# Reading the interface of a minibinder for a DUF6508 protein

The target is a DUF6508 domain-containing protein from Methanomicrobiaceae, and the starting design is a 93-residue minibinder. All structures and binding effects described here come from computation, not experiment.

Target sequence: MTQMNSSSPLPLKQRLHVIAAFLPLFEHPGFTFGDWDEPEYVEPGVTTMPDFQFSGVAYAFIKTAYDHGWVCTDFNWPDWAHSPEAEGLRDDPEKMANATQEQLSRLLTVVIRQERFCEGALESAFESGLLTAICRRAVQLESVTDDGDV

Starting binder sequence: RKFIFRESINAENVIAAIKELLEELLKFKISEEDKQDLKALYFLLKNFKNSQNPGKFERYFKRLFVFANDNGDIFDPEELEALKDRVLKKIEQ

Predicted structure:
């Protein structure tokens, strides 16, 4: 039942580091998380429906989250996403400033798994500042985490 | 593979199509992980507010429809085709 620990080969500090490393990439002035394809004309009043195309950095972020145990399968993520705890982490800077690695992992799990059927969830989380806030908190947590901690 | 977007599409018809497709998919033996991910869409439909962009529901329908096609081996082929026809007609009304 503790699947995040069994699927994460790195110590906690290193798992935090790999997410924290995205902060300067997300804050780069030219960075975009991705782009929508352009709709194509078919006939009057009809176009093709655009798909969202992730940037290379966005793909790397998603892959990193999966590879290092940040995407969890051991909780009811849709119910948690609508809980007061999750709402507070998204909306209250004080709660984000005190977030644990587990809480950050749950927030990432929500947005990454939501993208599967709800195209645009990750783009929206980036545009709202949520993904950048998660990375910034990971930097803070990494700085106070000992190399041997799990 | 590309879906078309009609300017006259009624958002309520798209939402009805998603609800029917989702309810039918949840009746089959799919993984608990898939059920959870599908339930997230249920939450959006139950808590729909008029301020949401209606075009996003068409994208959600697309993702759900592709899921049904890709997992056709877990559905009765005749039931799946009938379901697909019904939900597409709802959207095209």
């Amino acid at each position: 039942m503790t699947q995040m620990n069994s699927s994460s080969p790195l110590p906690l500090k290193q798992r935090l580091h790999v997410i924290a490393a995205f902060l300067p990439l997300f804050e780069h002035p030219g960075f975009t998380f991705g782009d929508w394809d352009e709709p194509e004309y078919v006939e009057p009043g009809v176009t093709t429906m655009p798909d969202f195309q992730f940037s290379g950095v966005a793909y790397a972020f998603i892959k990193t989250a999966y590879d290092h145990g940040w995407v969890c399968t051991d909780f009811n993520w849709p119910d948690w996403a609508h809980s007061p705890e999750a709402e507070g982490l998204r909306d209250d800077p004080e709660k984000m400033a005190n977030a644990t690695q587990e809480q950050l992992s749950r927030l990432l799990t929500v947005v990454i798994r939501q993208e599967r059927f709800c195209e645009g969830a990750l783009e929206s989380a980036f545009e709202s500042g949520l993904l950048t806030a998660i990375c910034r908190r990971a930097v803070q947590l990494e700085s106070v985490t000992d190399d041997g901690d799990v | 593979r590309k879906f078309i977007f009609r300017e006259s599409i009624n958002a309520e018809n798209v939402i009805a199509a998603i609800k029917e497709l989702l309810e039918e998919l949840l009746k089959f033996k799919i993984s608990e992980e898939d059920k959870q991910d599908l339930k997230a869409l249920y939450f959006l439909l139950k808590n729909f507010k008029n301020s949401q962009n209606p075009g996003k529901f068409e994208r959600y329908f697309k993702r759900l429809f592709v899921f049904a096609n890709d997992n056709g081996d877990i559905f009765d082929p005749e039931e799946l085709e009938a379901l697909k026809d019904r939900v597409l007609k709802k959207i095209e009304q």

The binder's N-terminal loop runs along target residues 45 to 49, forming backbone hydrogen bonds. Its second helix lies against target Trp77, Pro78 and Arg113 to Cys118, while its third reaches target Met49, Phe117 and Glu119. Each mutant is built on, and compared with, the best design so far, called the reference.

## Mutant 1

Changing phenylalanines 3 and 5 to leucine and aspartate 37 to asparagine makes predicted binding much weaker. No reliable pose emerges, so only the old contacts offer clues. Both phenylalanines pair their backbones with the target, which leucine could also do. Asp37, however, forms salt bridges with target Arg113 and Arg116, and neutral asparagine cannot.

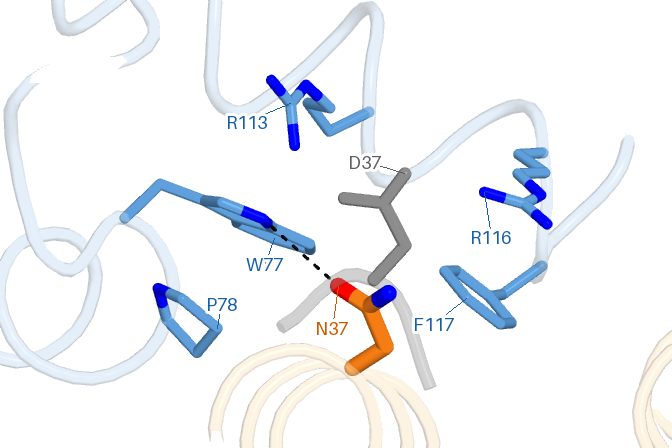
Binder aspartate 37 (old side chain, gray) to asparagine (new, orange), with target Trp77, Arg113, Arg116 and Phe117 in blue. The close-ups each come from a single predicted structure, whose polar contacts are dashed; the text goes by what most predictions agree on, which may be fewer bonds.

## Mutant 2

With glutamate 33 to aspartate, aspartate 34 to isoleucine and tyrosine 60 to proline, computed binding goes down sharply. The complex cannot be placed with confidence. Isoleucine cannot keep Asp34's salt bridge to target Arg116, and proline may distort the third helix where Tyr60 meets target Cys118.

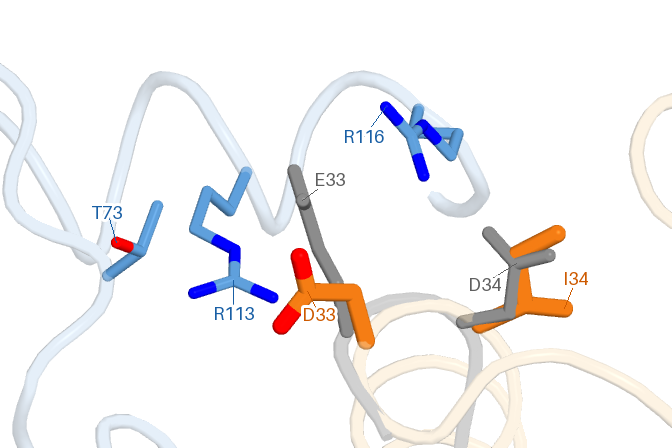
Glutamate 33 to aspartate and aspartate 34 to isoleucine, with target Thr73, Arg113 and Arg116.

## Mutant 3

Aspartate 37 to asparagine, leucine 38 to histidine and phenylalanine 43 to isoleucine are together expected to hurt greatly. The binding mode is uncertain. Besides removing Asp37's charge, this puts a polar ring where Leu38 rests on target Phe117, and shrinks the side chain covering target Pro78 and His82.

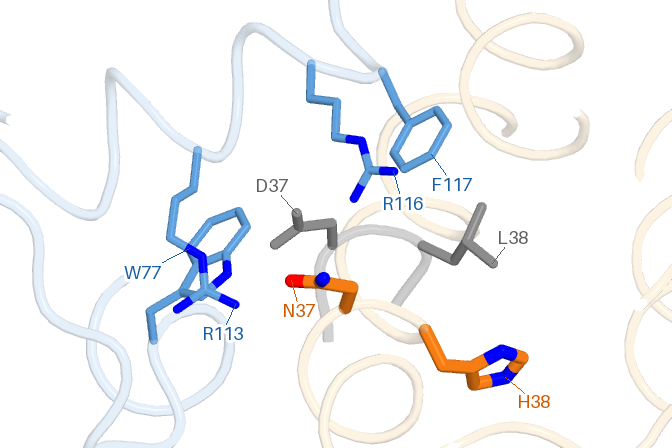
Aspartate 37 to asparagine and leucine 38 to histidine, overlaid on the reference pose, with target Trp77, Arg113, Arg116 and Phe117.

## Mutant 4

After leucine 38 to asparagine, glutamate 58 to methionine and arginine 63 to phenylalanine, predicted affinity decreases steeply. There is no trustworthy pose. In the reference, Arg63 hydrogen-bonds to the backbone of target Glu115 and Arg116 and pairs with the charges of Glu115 and Glu119. Phenylalanine can do neither, and asparagine probably suits target Phe117 less than leucine does.

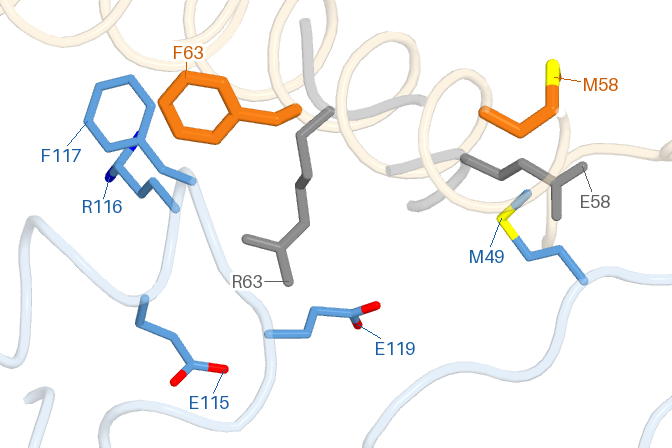
Arginine 63 to phenylalanine and glutamate 58 to methionine, with target Met49, Glu115, Arg116, Phe117 and Glu119.

## Mutant 5

Lysine 62 to histidine with arginine 63 to asparagine is expected to reduce affinity considerably. His62 only grazes target Met49, and the salt bridges from both positions to target Asp51, Glu115 and Glu119 vanish. Asn63 finds the backbone of target Phe117, and binder Arg59 takes up Asp51 and Glu119, apparently without compensating. This acidic patch seems to favor long, positive side chains.

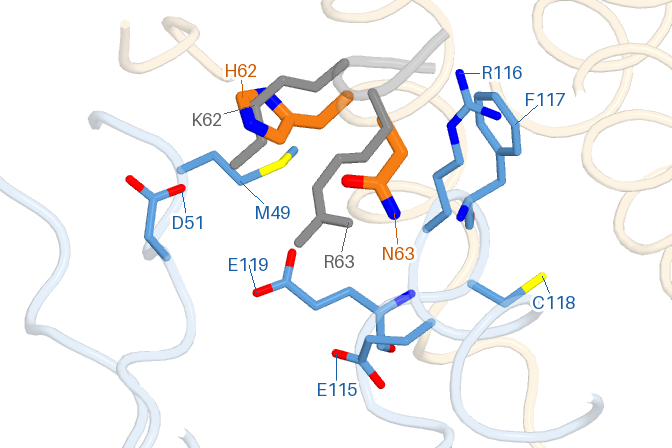
Arginine 63 to asparagine and lysine 62 to histidine, with target Met49, Asp51, Glu115, Phe117 and Glu119.

## Mutant 6

Glutamine 36 to glutamate and arginine 59 to lysine leave predicted binding far weaker. No dependable pose is found. Gln36 lies against target Trp77 and Pro78, and Arg59 against target Trp36, Met49 and Glu119. Lysine keeps the charge but lacks arginine's flat guanidinium group, which may matter here.

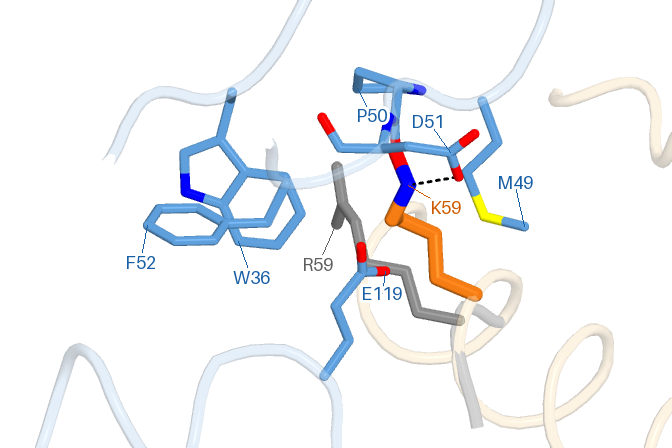
Arginine 59 to lysine, with target Trp36, Met49, Asp51 and Glu119.

## Mutant 7

Combining aspartate 37 to tyrosine, leucine 44 to glutamine and glutamate 58 to methionine sends computed binding far down. The placement is again uncertain. Tyrosine brings an uncharged, bulky ring to the target's arginines, while glutamine makes the contact with target Cys118 polar. Either could be costly.

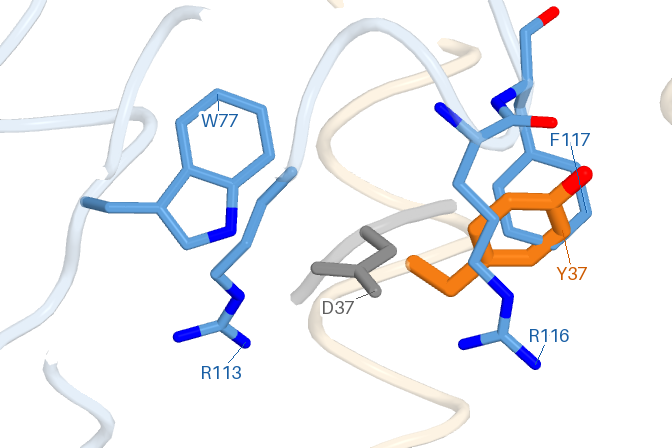
Aspartate 37 to tyrosine, overlaid on the reference pose, with target Trp77, Arg113, Arg116 and Phe117.

## Mutant 8

The replacements phenylalanine 3 to glutamate, phenylalanine 5 to asparagine and glutamate 33 to isoleucine are expected to hurt badly. No convincing complex forms. Glu33 hardly contacts the target, so suspicion falls on the loop, where polar residues may poorly support the pairing with target Thr47 and Met49.

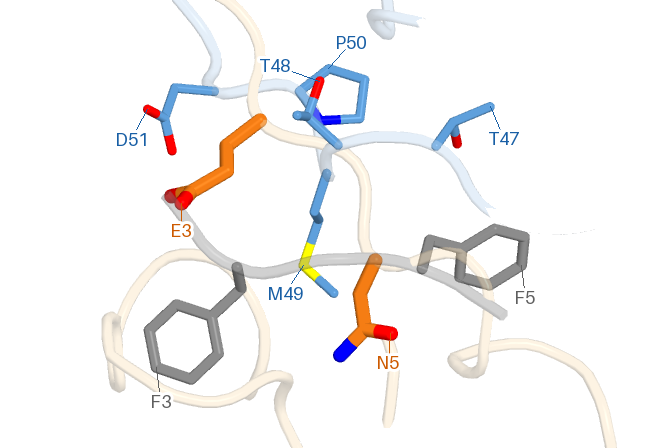
Phenylalanine 3 to glutamate and phenylalanine 5 to asparagine, overlaid on the reference pose, with target Thr47, Thr48 and Met49.

## Mutant 9

With phenylalanine 3 to glutamate, aspartate 37 to glutamate and tyrosine 60 to asparagine, predicted affinity decreases greatly. The pose is unresolved. Glu37 keeps the negative charge but may be too long for the site, and the aromatic rings against target Met49 and Cys118 are also gone.

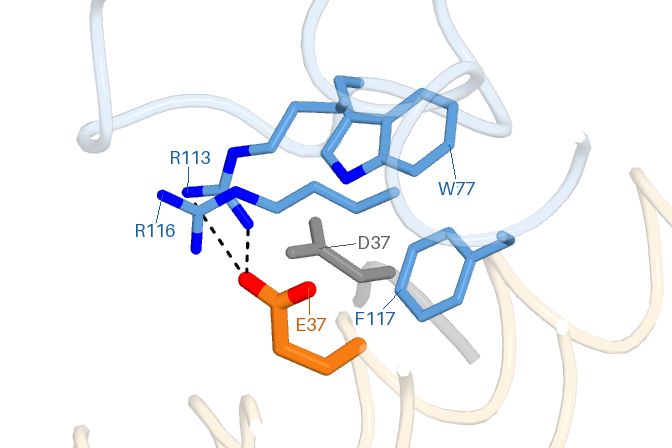
Aspartate 37 to glutamate, with target Trp77, Arg113, Arg116 and Phe117.

## Mutant 10

Changing isoleucine 4 to leucine and glycine 55 to lysine makes predicted binding stronger. Leu4 keeps target Val46 and adds Thr48, although binder Lys2 loses Thr48 and Glu58 loosens from target Met49. Lys55 makes no lasting target contact, but may stabilize the third helix relative to glycine. Both replacements enter the reference.

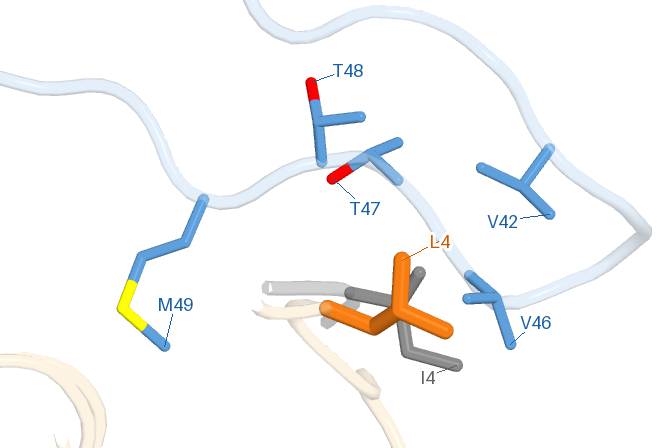
Isoleucine 4 to leucine, with target Val42, Val46 and Thr48.

## Mutant 11

Phenylalanine 3 to leucine, glutamate 58 to methionine and phenylalanine 67 to tyrosine are together expected to enhance affinity. Met58 settles on target Met49, a plausible hydrophobic match, while Leu3 and binder Arg59 draw away from it. Tyr67 retains target Phe117, and binder Lys62 gains a hydrogen bond to the backbone of target Pro50.

All three are kept. Leu3 and Met58 appeared in mutants 1, 4 and 7, so those losses probably arose from the accompanying replacements.

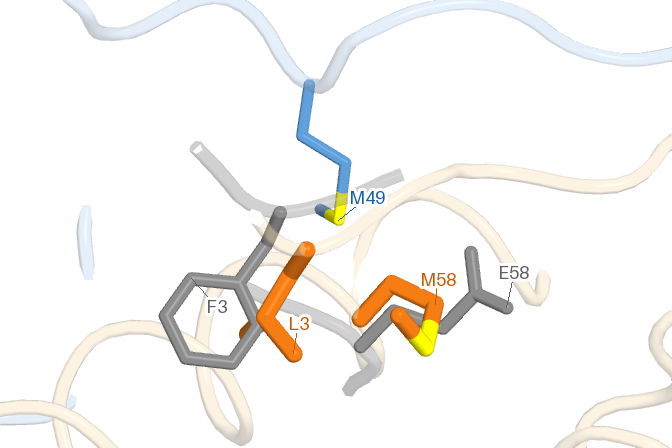
Phenylalanine 3 to leucine and glutamate 58 to methionine, with target Met49.

## Mutant 12

When arginines 59 and 63 both become phenylalanine, computed binding goes down a long way. Phe59 adds target Met49 and Pro50 to its Trp36 contact, and Phe63 lies against target Arg116 and Phe117. Yet Arg63's hydrogen bonds and salt bridges disappear, and binder Asp37 packs less closely. Nonpolar contact seems a poor substitute for that polar network.

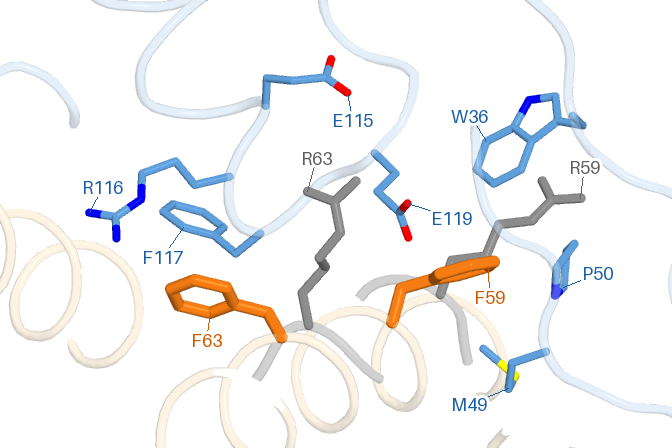
Arginines 59 and 63 to phenylalanine, with target Trp36, Met49, Glu115, Phe117 and Glu119.

## Mutant 13

Glutamine 36 to histidine plus arginine 59 to methionine is expected to reduce affinity. His36 shifts to target Asn76, giving up Trp77, Pro78 and the hydrogen bond to Arg113. Met59 reaches target Met49 and Pro50, but removes a positive charge near the acidic patch. Either change could be responsible.

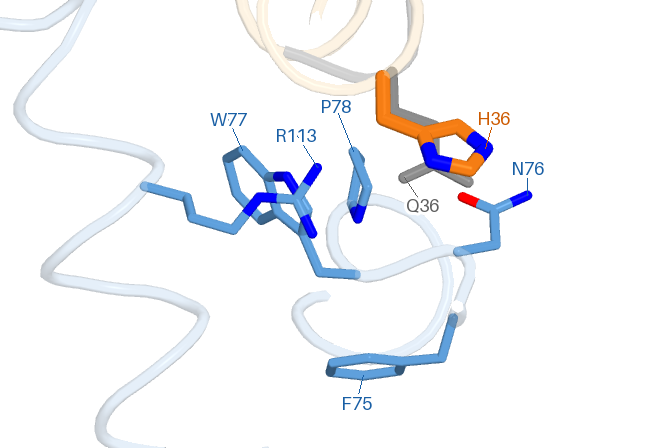
Glutamine 36 to histidine, with target Asn76, Trp77, Pro78 and Arg113.

## Mutant 14

With lysine 39 to leucine and alanine 40 to glycine, predicted affinity increases. Leu39 just brushes target Pro78. Position 40 trades its packing against target Trp77 and Pro78 for a backbone hydrogen bond to Gln114, perhaps because losing the methyl group lets the helix approach. Binder Gln36 loses its hydrogen bond to target Arg113. This mutant becomes the reference.

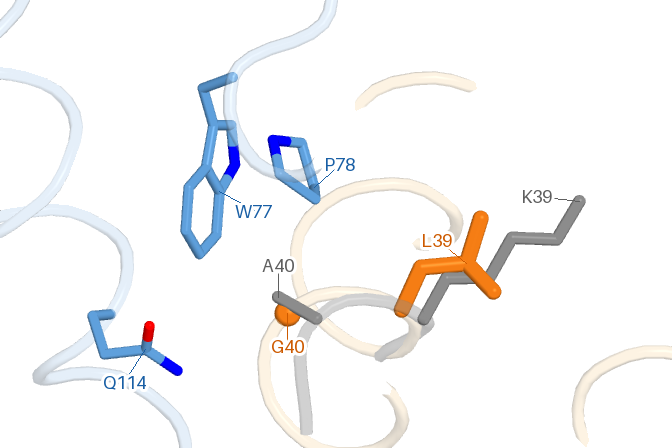
Alanine 40 to glycine and lysine 39 to leucine, with target Trp77, Pro78 and Gln114.

## Mutant 15

Glutamine 36 to glutamate and proline 54 to arginine leave predicted binding about the same. Glu36 exchanges contact with target Pro78 for a salt bridge to Arg113, possibly an even trade, and Arg54 has no persistent target contact. This hints that Lys59 was the problem in mutant 6, though the background differs. The reference stays.

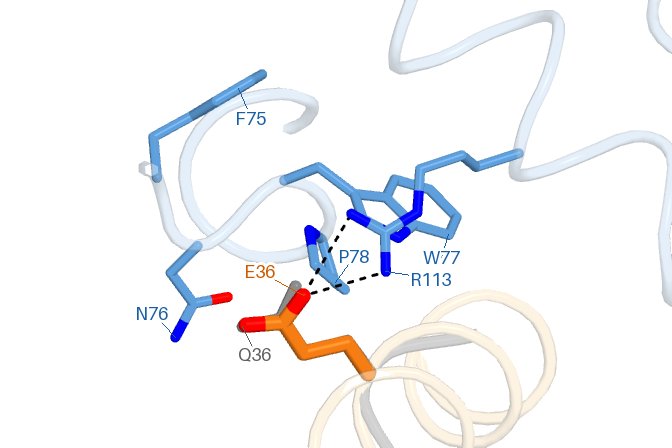
Glutamine 36 to glutamate, with target Trp77, Pro78 and Arg113.

## The resulting design

The best design is mutant 14, carrying Leu3, Leu4, Leu39, Gly40, Lys55, Met58 and Tyr67. Its modelled interface is confident, and its predicted binding is much stronger than at the start.

Final binder sequence: RKLLFRESINAENVIAAIKELLEELLKFKISEEDKQDLLGLYFLLKNFKNSQNPKKFMRYFKRLFVYANDNGDIFDPEELEALKDRVLKKIEQ

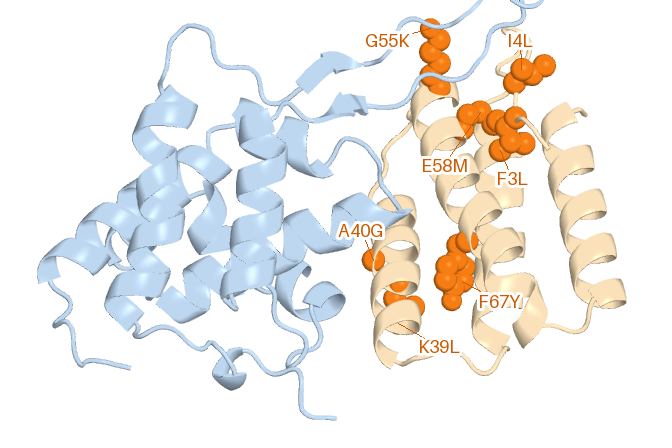
The final complex, with the target pale blue, the binder pale orange and side chains that differ from the start as orange spheres.

## What this target wants

The predictions favor acidic binder residues, Asp34 and Asp37, facing the target's Arg113 and Arg116 site, and basic Lys62 and Arg63 facing target Asp51 and Glu119. Between these charged sites, binder Leu38, Leu41, Leu44, Tyr60, Leu64 and Tyr67 provide nonpolar cover for target Phe117 and Cys118. Binder Phe43 covers target Pro78 and His82, and Arg59 rests on target Trp36.

They also favor a loop that pairs backbones with target Gly45 and Thr47, with hydrophobic residues at binder positions 3 to 5. Methionine at 58 suits target Met49, and glycine at 40 fits beside target Gln114.

Avoid replacing binder Asp37, Arg59 or Arg63, making the hydrophobic contacts polar, or putting proline within a contact helix. Every mutant doing so has weaker predicted binding, although no replacement was tested alone, so each position's role remains an inference.